Scientist: The target is a bacterial DUF971 domain-containing protein: MIGCKSLQLKRLQRSSPNQISLQWDDGHLGITSLRTLRDACPCAGCKGETVLFQTYVPPPADTEIPGRYVLKGAETIGNYAMRLIWEDGHQEGIYTWEHLRSLCECEECIGRRRWQK

The starting nanobody, numbered sequentially, is: QVQLVESGGGLVQVGGSLRLSCVVSGSISEDDNMGWYRQAPGKRREMVADILPGDLPMYAGSVKGRFTISRDNAKKTSYLQMNNVKPEDTGVYYCRLDSSGEYWGQGTQVTVSS

A model of the two together, with the target as the first chain:
Amino acid sequence: MIGCKSLQLKRLQRSSPNQISLQWDDGHLGITSLRTLRDACPCAGCKGETVLFQTYVPPPADTEIPGRYVLKGAETIGNYAMRLIWEDGHQEGIYTWEHLRSLCECEECIGRRRWQK
Amino acid sequence: QVQLVESGGGLVQVGGSLRLSCVVSGSISEDDNMGWYRQAPGKRREMVADILPGDLPMYAGSVKGRFTISRDNAKKTSYLQMNNVKPEDTGVYYCRLDSSGEYWGQGTQVTVSS
């Protein structure tokens, strides 16, 4: 948890075809690739697969399943999370704001995680 | 100067449909977010739907499967198609543009009657 209060997402933007930008209420401006988001899906069917993908950034390539890494939409879940809807039909993942923040791939966040290992 | 004008509000019966439109005067960018918020009497304004660049929609869970947001950048217009409306959908609907600043329309009343 960052700071003394609950983390809130202020703004979601699409910064390129393959990544989103996240503006947080603590002022942090983050980015996360669609591949990282999909591979880190927290749903029961995906949990055993997502840990490995959080630690690597492969070069862009065609997906193995059409639409697996293409966002179709999102919906809020209360005030604490959002569900991501993918073009391959997957929509079981509920991403809390804390989980989304942990997936940030900006230079600051990547550097912090490397030193913390 | 940016102005937002909503239209399409009114009275609709439970289970019915209504389409709201919001026309933006001034310049918009394909990188801008457009959205719809609503406020029921005695409640705070809540997000209903946003549409992000690349036509990526985001919805409140309470309207999922019933409402659809879209936009036409050439017409500088966003749309909210409201289907299978419920009494809790009653309220004032505000168009939002999030660009170099935050802009709001004056709102259009939607009243769902049984």

Colleague: All structures and binding effects here are predictions, not measurements, and may be mistaken.

Scientist: Take histidine in place of Leu52, a binder CDR2 residue resting against target Leu12 and Gln13. If built, would this variant beat the starting template?

Colleague: Probably not; it would fall short. It has no reliable bound pose, so the cause is unclear.

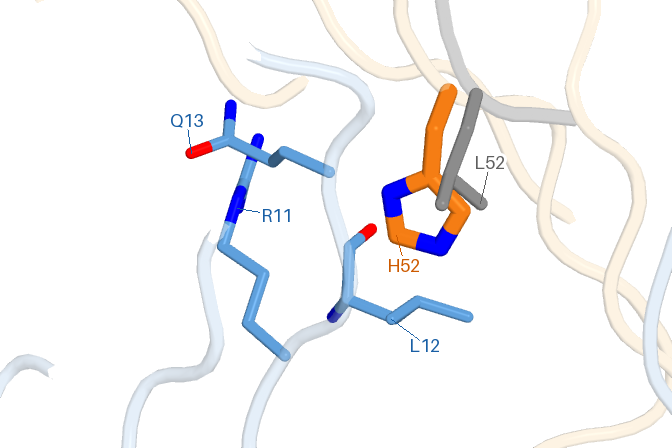
Histidine (orange) in place of binder Leu52 (gray), with target Arg11, Leu12 and Gln13 (blue). Only one of the repeated predictions is pictured each time, with dashes for its possible hydrogen bonds; the text counts only contacts that most of the models share.

Scientist: Is binding preserved with aspartate in place of Gly54, a CDR2 residue without a consistent target contact?

Colleague: Preserved and improved, by prediction, so this becomes the template. Asp54 only grazes target Arg14, though their opposite charges may help.

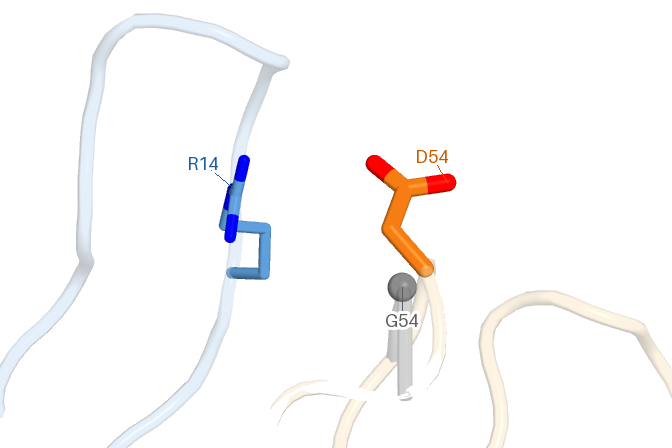
Aspartate in place of Gly54, with target Arg14.

Scientist: Asn33 in CDR1 hydrogen-bonds to the target's Leu12 backbone, and Leu52 meets target Leu12 and Gln13. Is binding better with tyrosine in place of Asn33 and valine in place of Leu52, or not?

Colleague: Not. It's predicted to be much worse, with no dependable pose. Losing asparagine's hydrogen bond may matter, but the replacements can't be separated.

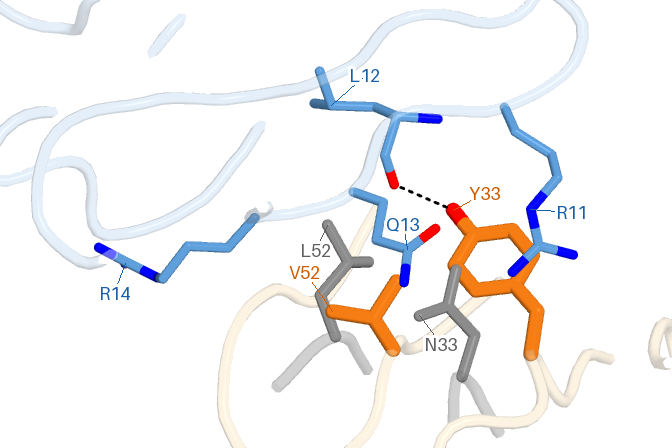
Tyrosine in place of Asn33 and valine in place of Leu52, with target Arg11 through Arg14.

Scientist: Met58 in CDR2 lies against target Leu12 and Ala74. Would a variant with alanine in place of Met58 beat the template?

Colleague: Probably not; it would fall far short. Its placement is uncertain, but alanine is likely too short to cover that hydrophobic patch.

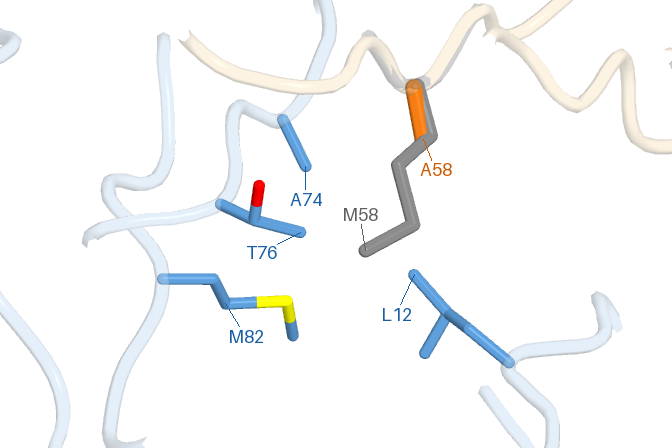
Alanine in place of Met58, with target Leu12, Ala74, Thr76 and Met82.

Scientist: Consider phenylalanine in place of Leu52, beside target Leu12 and Gln13, plus leucine in place of Asp98, CDR3's salt-bridge partner for target Arg11. Is binding preserved?

Colleague: No, predicted binding drops sharply, and no clear pose emerges. Leucine cannot form the salt bridge, although either replacement could contribute.

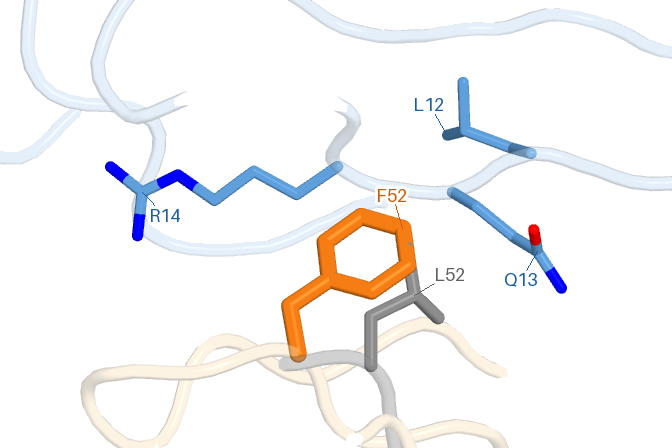
Phenylalanine in place of Leu52, with target Leu12, Gln13 and Arg14.

Scientist: Leu56 in CDR2 touches target Leu71, Lys72 and Gly73. Is binding better with phenylalanine in place of Leu56?

Colleague: No, it's computed to be worse. The geometry is unresolved, but a flat ring may fit less well than branched leucine.

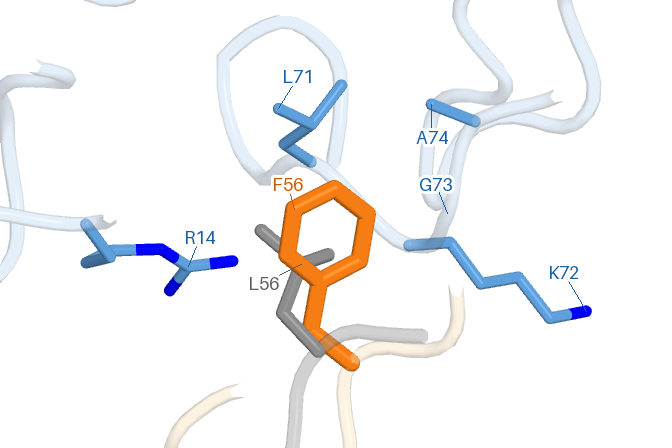
Phenylalanine in place of Leu56, with target Arg14 and Leu71 through Ala74.

Scientist: With tryptophan in place of Leu56, against that same target stretch, would the variant outdo the template?

Colleague: Probably not; it would trail far behind, with no settled pose. The larger ring fares worse than phenylalanine, suggesting limited room.

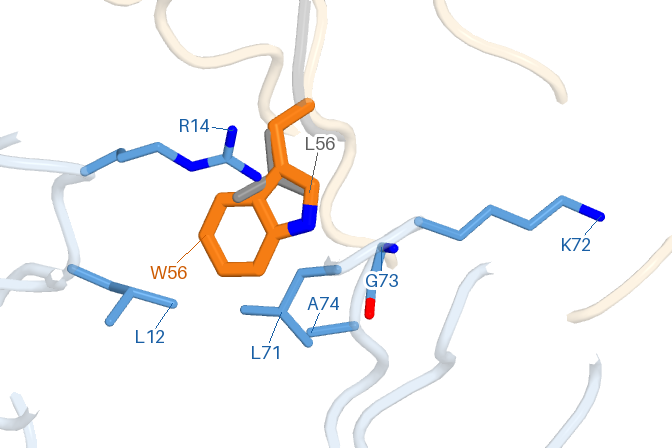
Tryptophan in place of Leu56, with target Leu12, Arg14 and Leu71 through Ala74.

Scientist: Does binding hold with phenylalanine in place of both Leu52 and Leu56, which together cover target Leu12, Gln13 and Leu71 through Gly73?

Colleague: No, it's expected to weaken, and the pose is uncertain. Phenylalanine at 56 already hurts alone, so this says little about position 52.

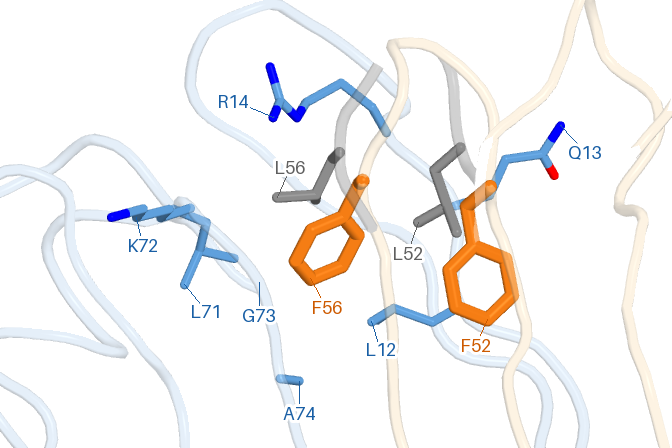
Phenylalanine in place of Leu52 and Leu56, with target Leu12 through Arg14 and Leu71 through Ala74.

Scientist: Pro53 in CDR2 leans on target Arg14, while Glu102 in CDR3 just brushes target Arg11. Is binding better with isoleucine in place of Pro53 and valine in place of Glu102, or not?

Colleague: Not. It's modelled as far worse, without a trustworthy pose. Losing proline's rigidity, glutamate's charge or both could be responsible.

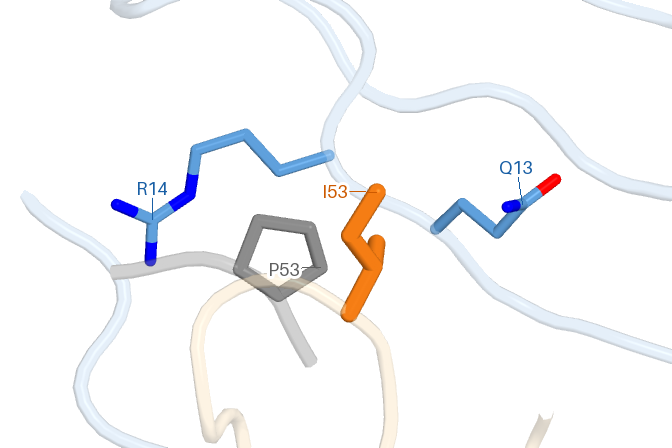
Isoleucine in place of Pro53, with target Gln13 and Arg14.

Scientist: Asp98 pairs with target Arg11. Assuming a variant with serine in place of Asp98 were built, would it beat the template?

Colleague: Probably not; it would lose by a wide margin. Its contacts can't be assigned, but this lone replacement suggests the salt bridge matters.

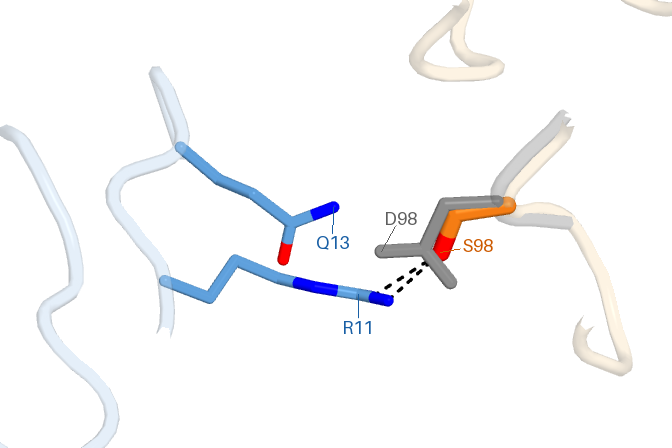
Serine in place of Asp98, with target Arg11 and Gln13.

Scientist: Is binding preserved with tryptophan in place of Asp98, that same partner of target Arg11?

Colleague: No, it's predicted to fall, again probably through the lost charge. Without a reliable pose, why it suffers less than serine is unexplained.

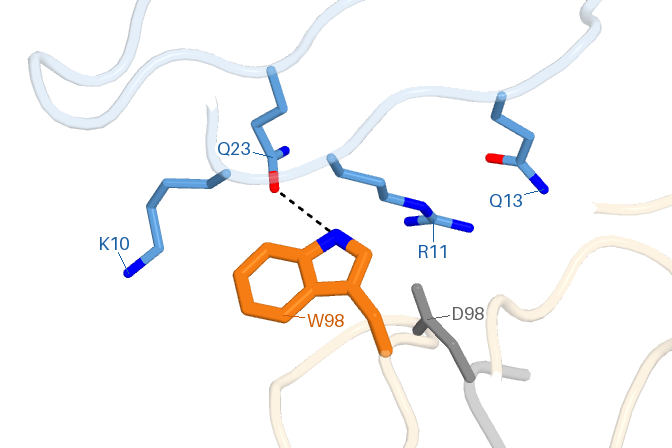
Tryptophan in place of Asp98, with target Lys10, Arg11, Gln13 and Gln23.

Scientist: Is binding better with glutamate in place of Pro53, which rests on target Arg14?

Colleague: No, it's computed to be worse, with no definite pose. Proline's shape may matter more here than an extra negative charge near arginine.

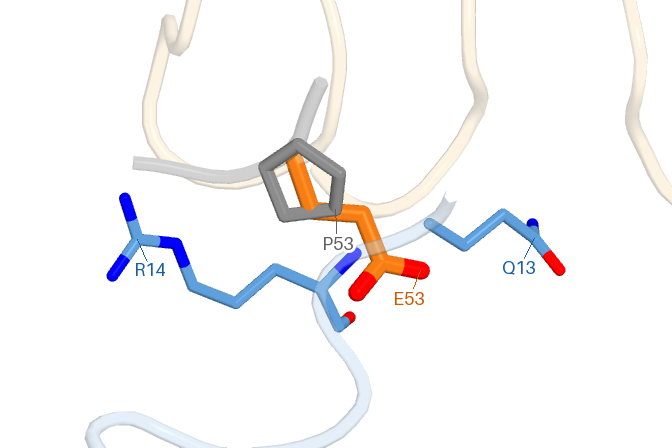
Glutamate in place of Pro53, with target Gln13 and Arg14.

Scientist: Pro57 in CDR2 touches target Gly73 and shares a backbone hydrogen bond with target Ala74. Would tryptophan in place of Pro57 beat the template?

Colleague: Most likely, yes, and by a lot, making this the new template. Trp57 keeps that bond, adds hydrogen bonding to the target's Lys72 backbone, and spreads over target Lys72, Gly73, Ala74 and Ile85. The binder's Pro53 backbone also gains a bond to target Arg14. Unlike proline, tryptophan has a backbone NH to donate, so it probably extends the strand pairing while its ring buries more surface.

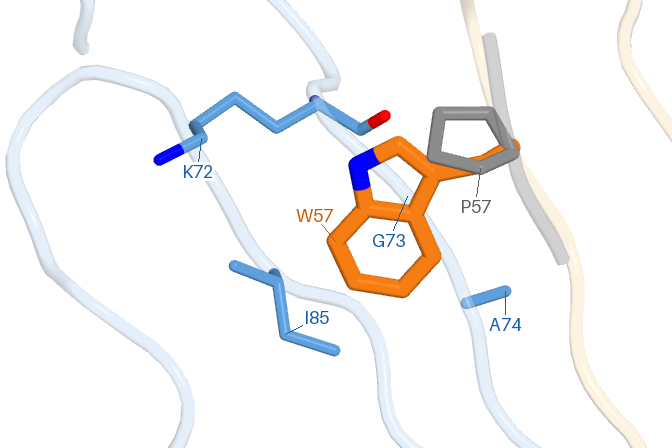
Tryptophan in place of Pro57, with target Lys72, Gly73, Ala74 and Ile85.

Scientist: Leu52 now contacts target Leu12 through Arg14, and Met58 contacts target Leu12 and Ala74. Is binding preserved with aspartate in place of Leu52 and isoleucine in place of Met58?

Colleague: Preserved and improved, the predictions say, and both join the template. Asp52 touches target Gln13 and hydrogen-bonds to the target's Arg14 backbone, while Ile58 keeps methionine's partners.

Elsewhere, binder Asp31 gains a backbone bond to target Gln13, and binder Asn33 picks up contact with target Arg11 and regains its bond to target Leu12. Binder Pro53 lets go of target Arg14, and binder Leu56 of target Lys72. The new polar contacts may outweigh those losses, but neither replacement earns the credit alone.

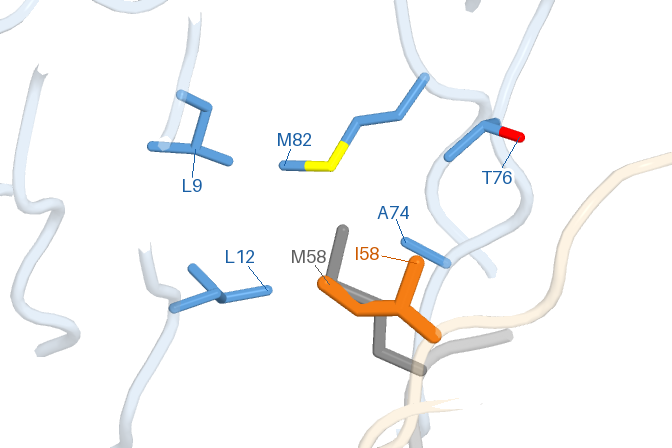
Isoleucine in place of Met58, with target Leu9, Leu12, Ala74, Thr76 and Met82.

Scientist: Is binding better with lysine in place of Asp54, which skims target Arg14, or not?

Colleague: Not better; it's predicted to be about the same, so Asp54 stays. Lys54 lies against target Arg14 and bonds to it through its own backbone. Since either charge serves, the earlier gain may come from replacing flexible glycine rather than from attraction.

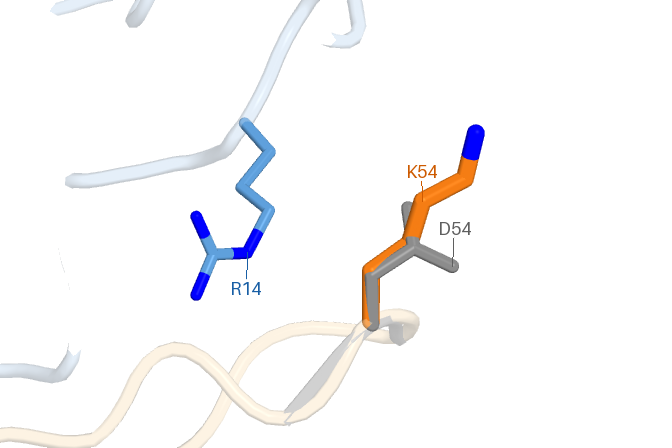
Lysine in place of Asp54, with target Arg14.

Scientist: Asn33 touches target Arg11 and hydrogen-bonds to target Leu12 and Gln13; Tyr59 in CDR2 pairs backbones with target Ala74 and Thr76. Would phenylalanine in place of both Asn33 and Tyr59 beat the template?

Colleague: Probably not; it would fall far short. Phe59 keeps its backbone bonds, but Phe33 merely rests on target Gln13. Binder Asp31 and Asp52 lose target Gln13, binder Leu56 loses target Leu12, and binder Arg96 comes near the like-charged target Arg11. That suggests a disrupted polar network around position 33, though neither replacement is tested alone.

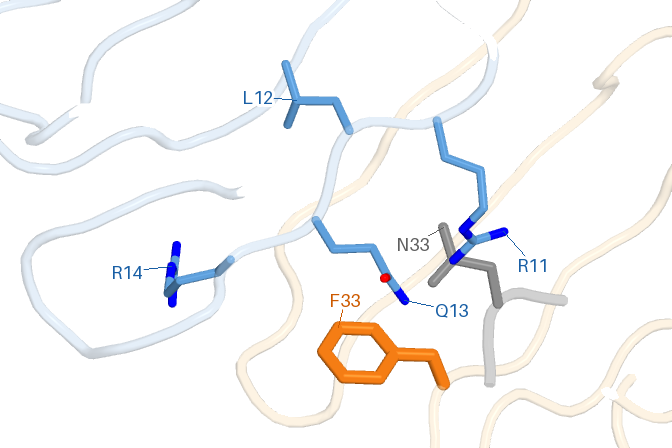
Phenylalanine in place of Asn33, with target Arg11 through Arg14.

Scientist: Leu56 now sits against target Leu12, Gln13, Arg14 and Leu71, and Ile58 against target Leu12 and Ala74. Is binding preserved with glutamine in place of Leu56 and methionine in place of Ile58?

Colleague: No, it's expected to drop greatly. Gln56 hydrogen-bonds to target Arg14 but nestles only against target Leu71, while Met58 keeps isoleucine's partners and adds target Thr76. Binder Pro53 takes over from Asn33 in packing against target Gln13. Methionine served in earlier templates, so lost hydrophobic contact at 56 is the likelier cause, though unproven.

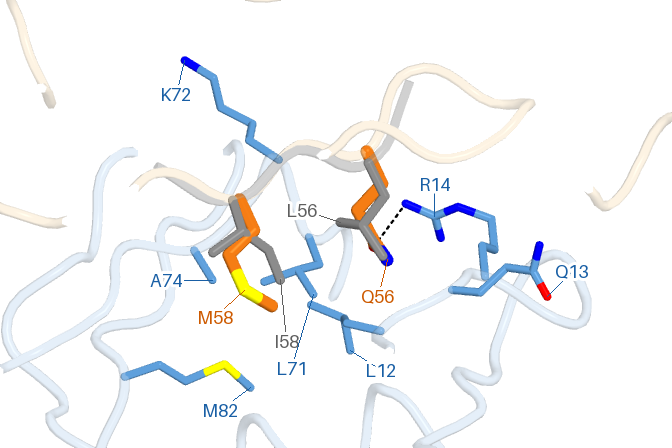
Glutamine in place of Leu56 and methionine in place of Ile58, with target Leu12 through Arg14, Leu71 and Ala74.

Scientist: Is binding better with glutamate in place of Leu56, amid target Leu12 through Arg14 and Leu71?

Colleague: No, it's modelled as much worse, with no convincing pose. Burying a charge beside the target's leucines probably costs more than its Arg14 can repay.

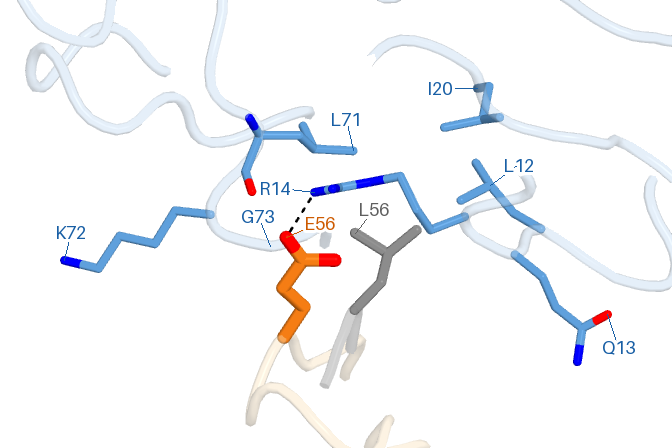
Glutamate in place of Leu56, with target Leu12 through Arg14, Ile20 and Leu71 through Gly73.

Scientist: Which design is best overall?

Colleague: The one carrying Asp52, Asp54, Trp57 and Ile58, with a confidently modelled interface and far better predicted binding than the start: QVQLVESGGGLVQVGGSLRLSCVVSGSISEDDNMGWYRQAPGKRREMVADIDPDDLWIYAGSVKGRFTISRDNAKKTSYLQMNNVKPEDTGVYYCRLDSSGEYWGQGTQVTVSS

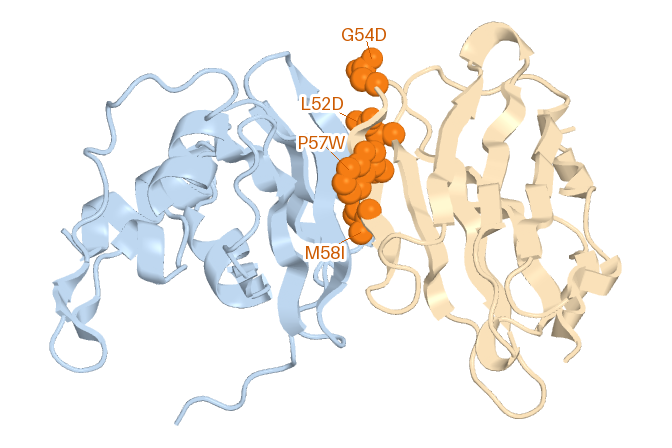
The final complex, with the target pale blue, the binder pale orange and side chains that differ from the start as orange spheres.

Scientist: So what does this target want from a binder?

Colleague: The predictions favor a CDR2 backbone paired with the target strand from Lys72 to Thr76, through binder Trp57 and Tyr59, with the tryptophan ring reaching target Ile85. They favor leucine at binder position 56 and a sizeable hydrophobic side chain, isoleucine or methionine, at 58. Along target Arg11 to Arg14, they favor compact polar partners: binder Asn33 and Asp52 for hydrogen bonds, though both are judged from paired replacements, and Asp98 for the salt bridge. Binder position 54 accepts either aspartate or lysine, and proline is best kept at 53. They argue against aromatic or acidic residues at 56, alanine at 58 and removing the charge at 98, and more tentatively against rings at 33 and 52.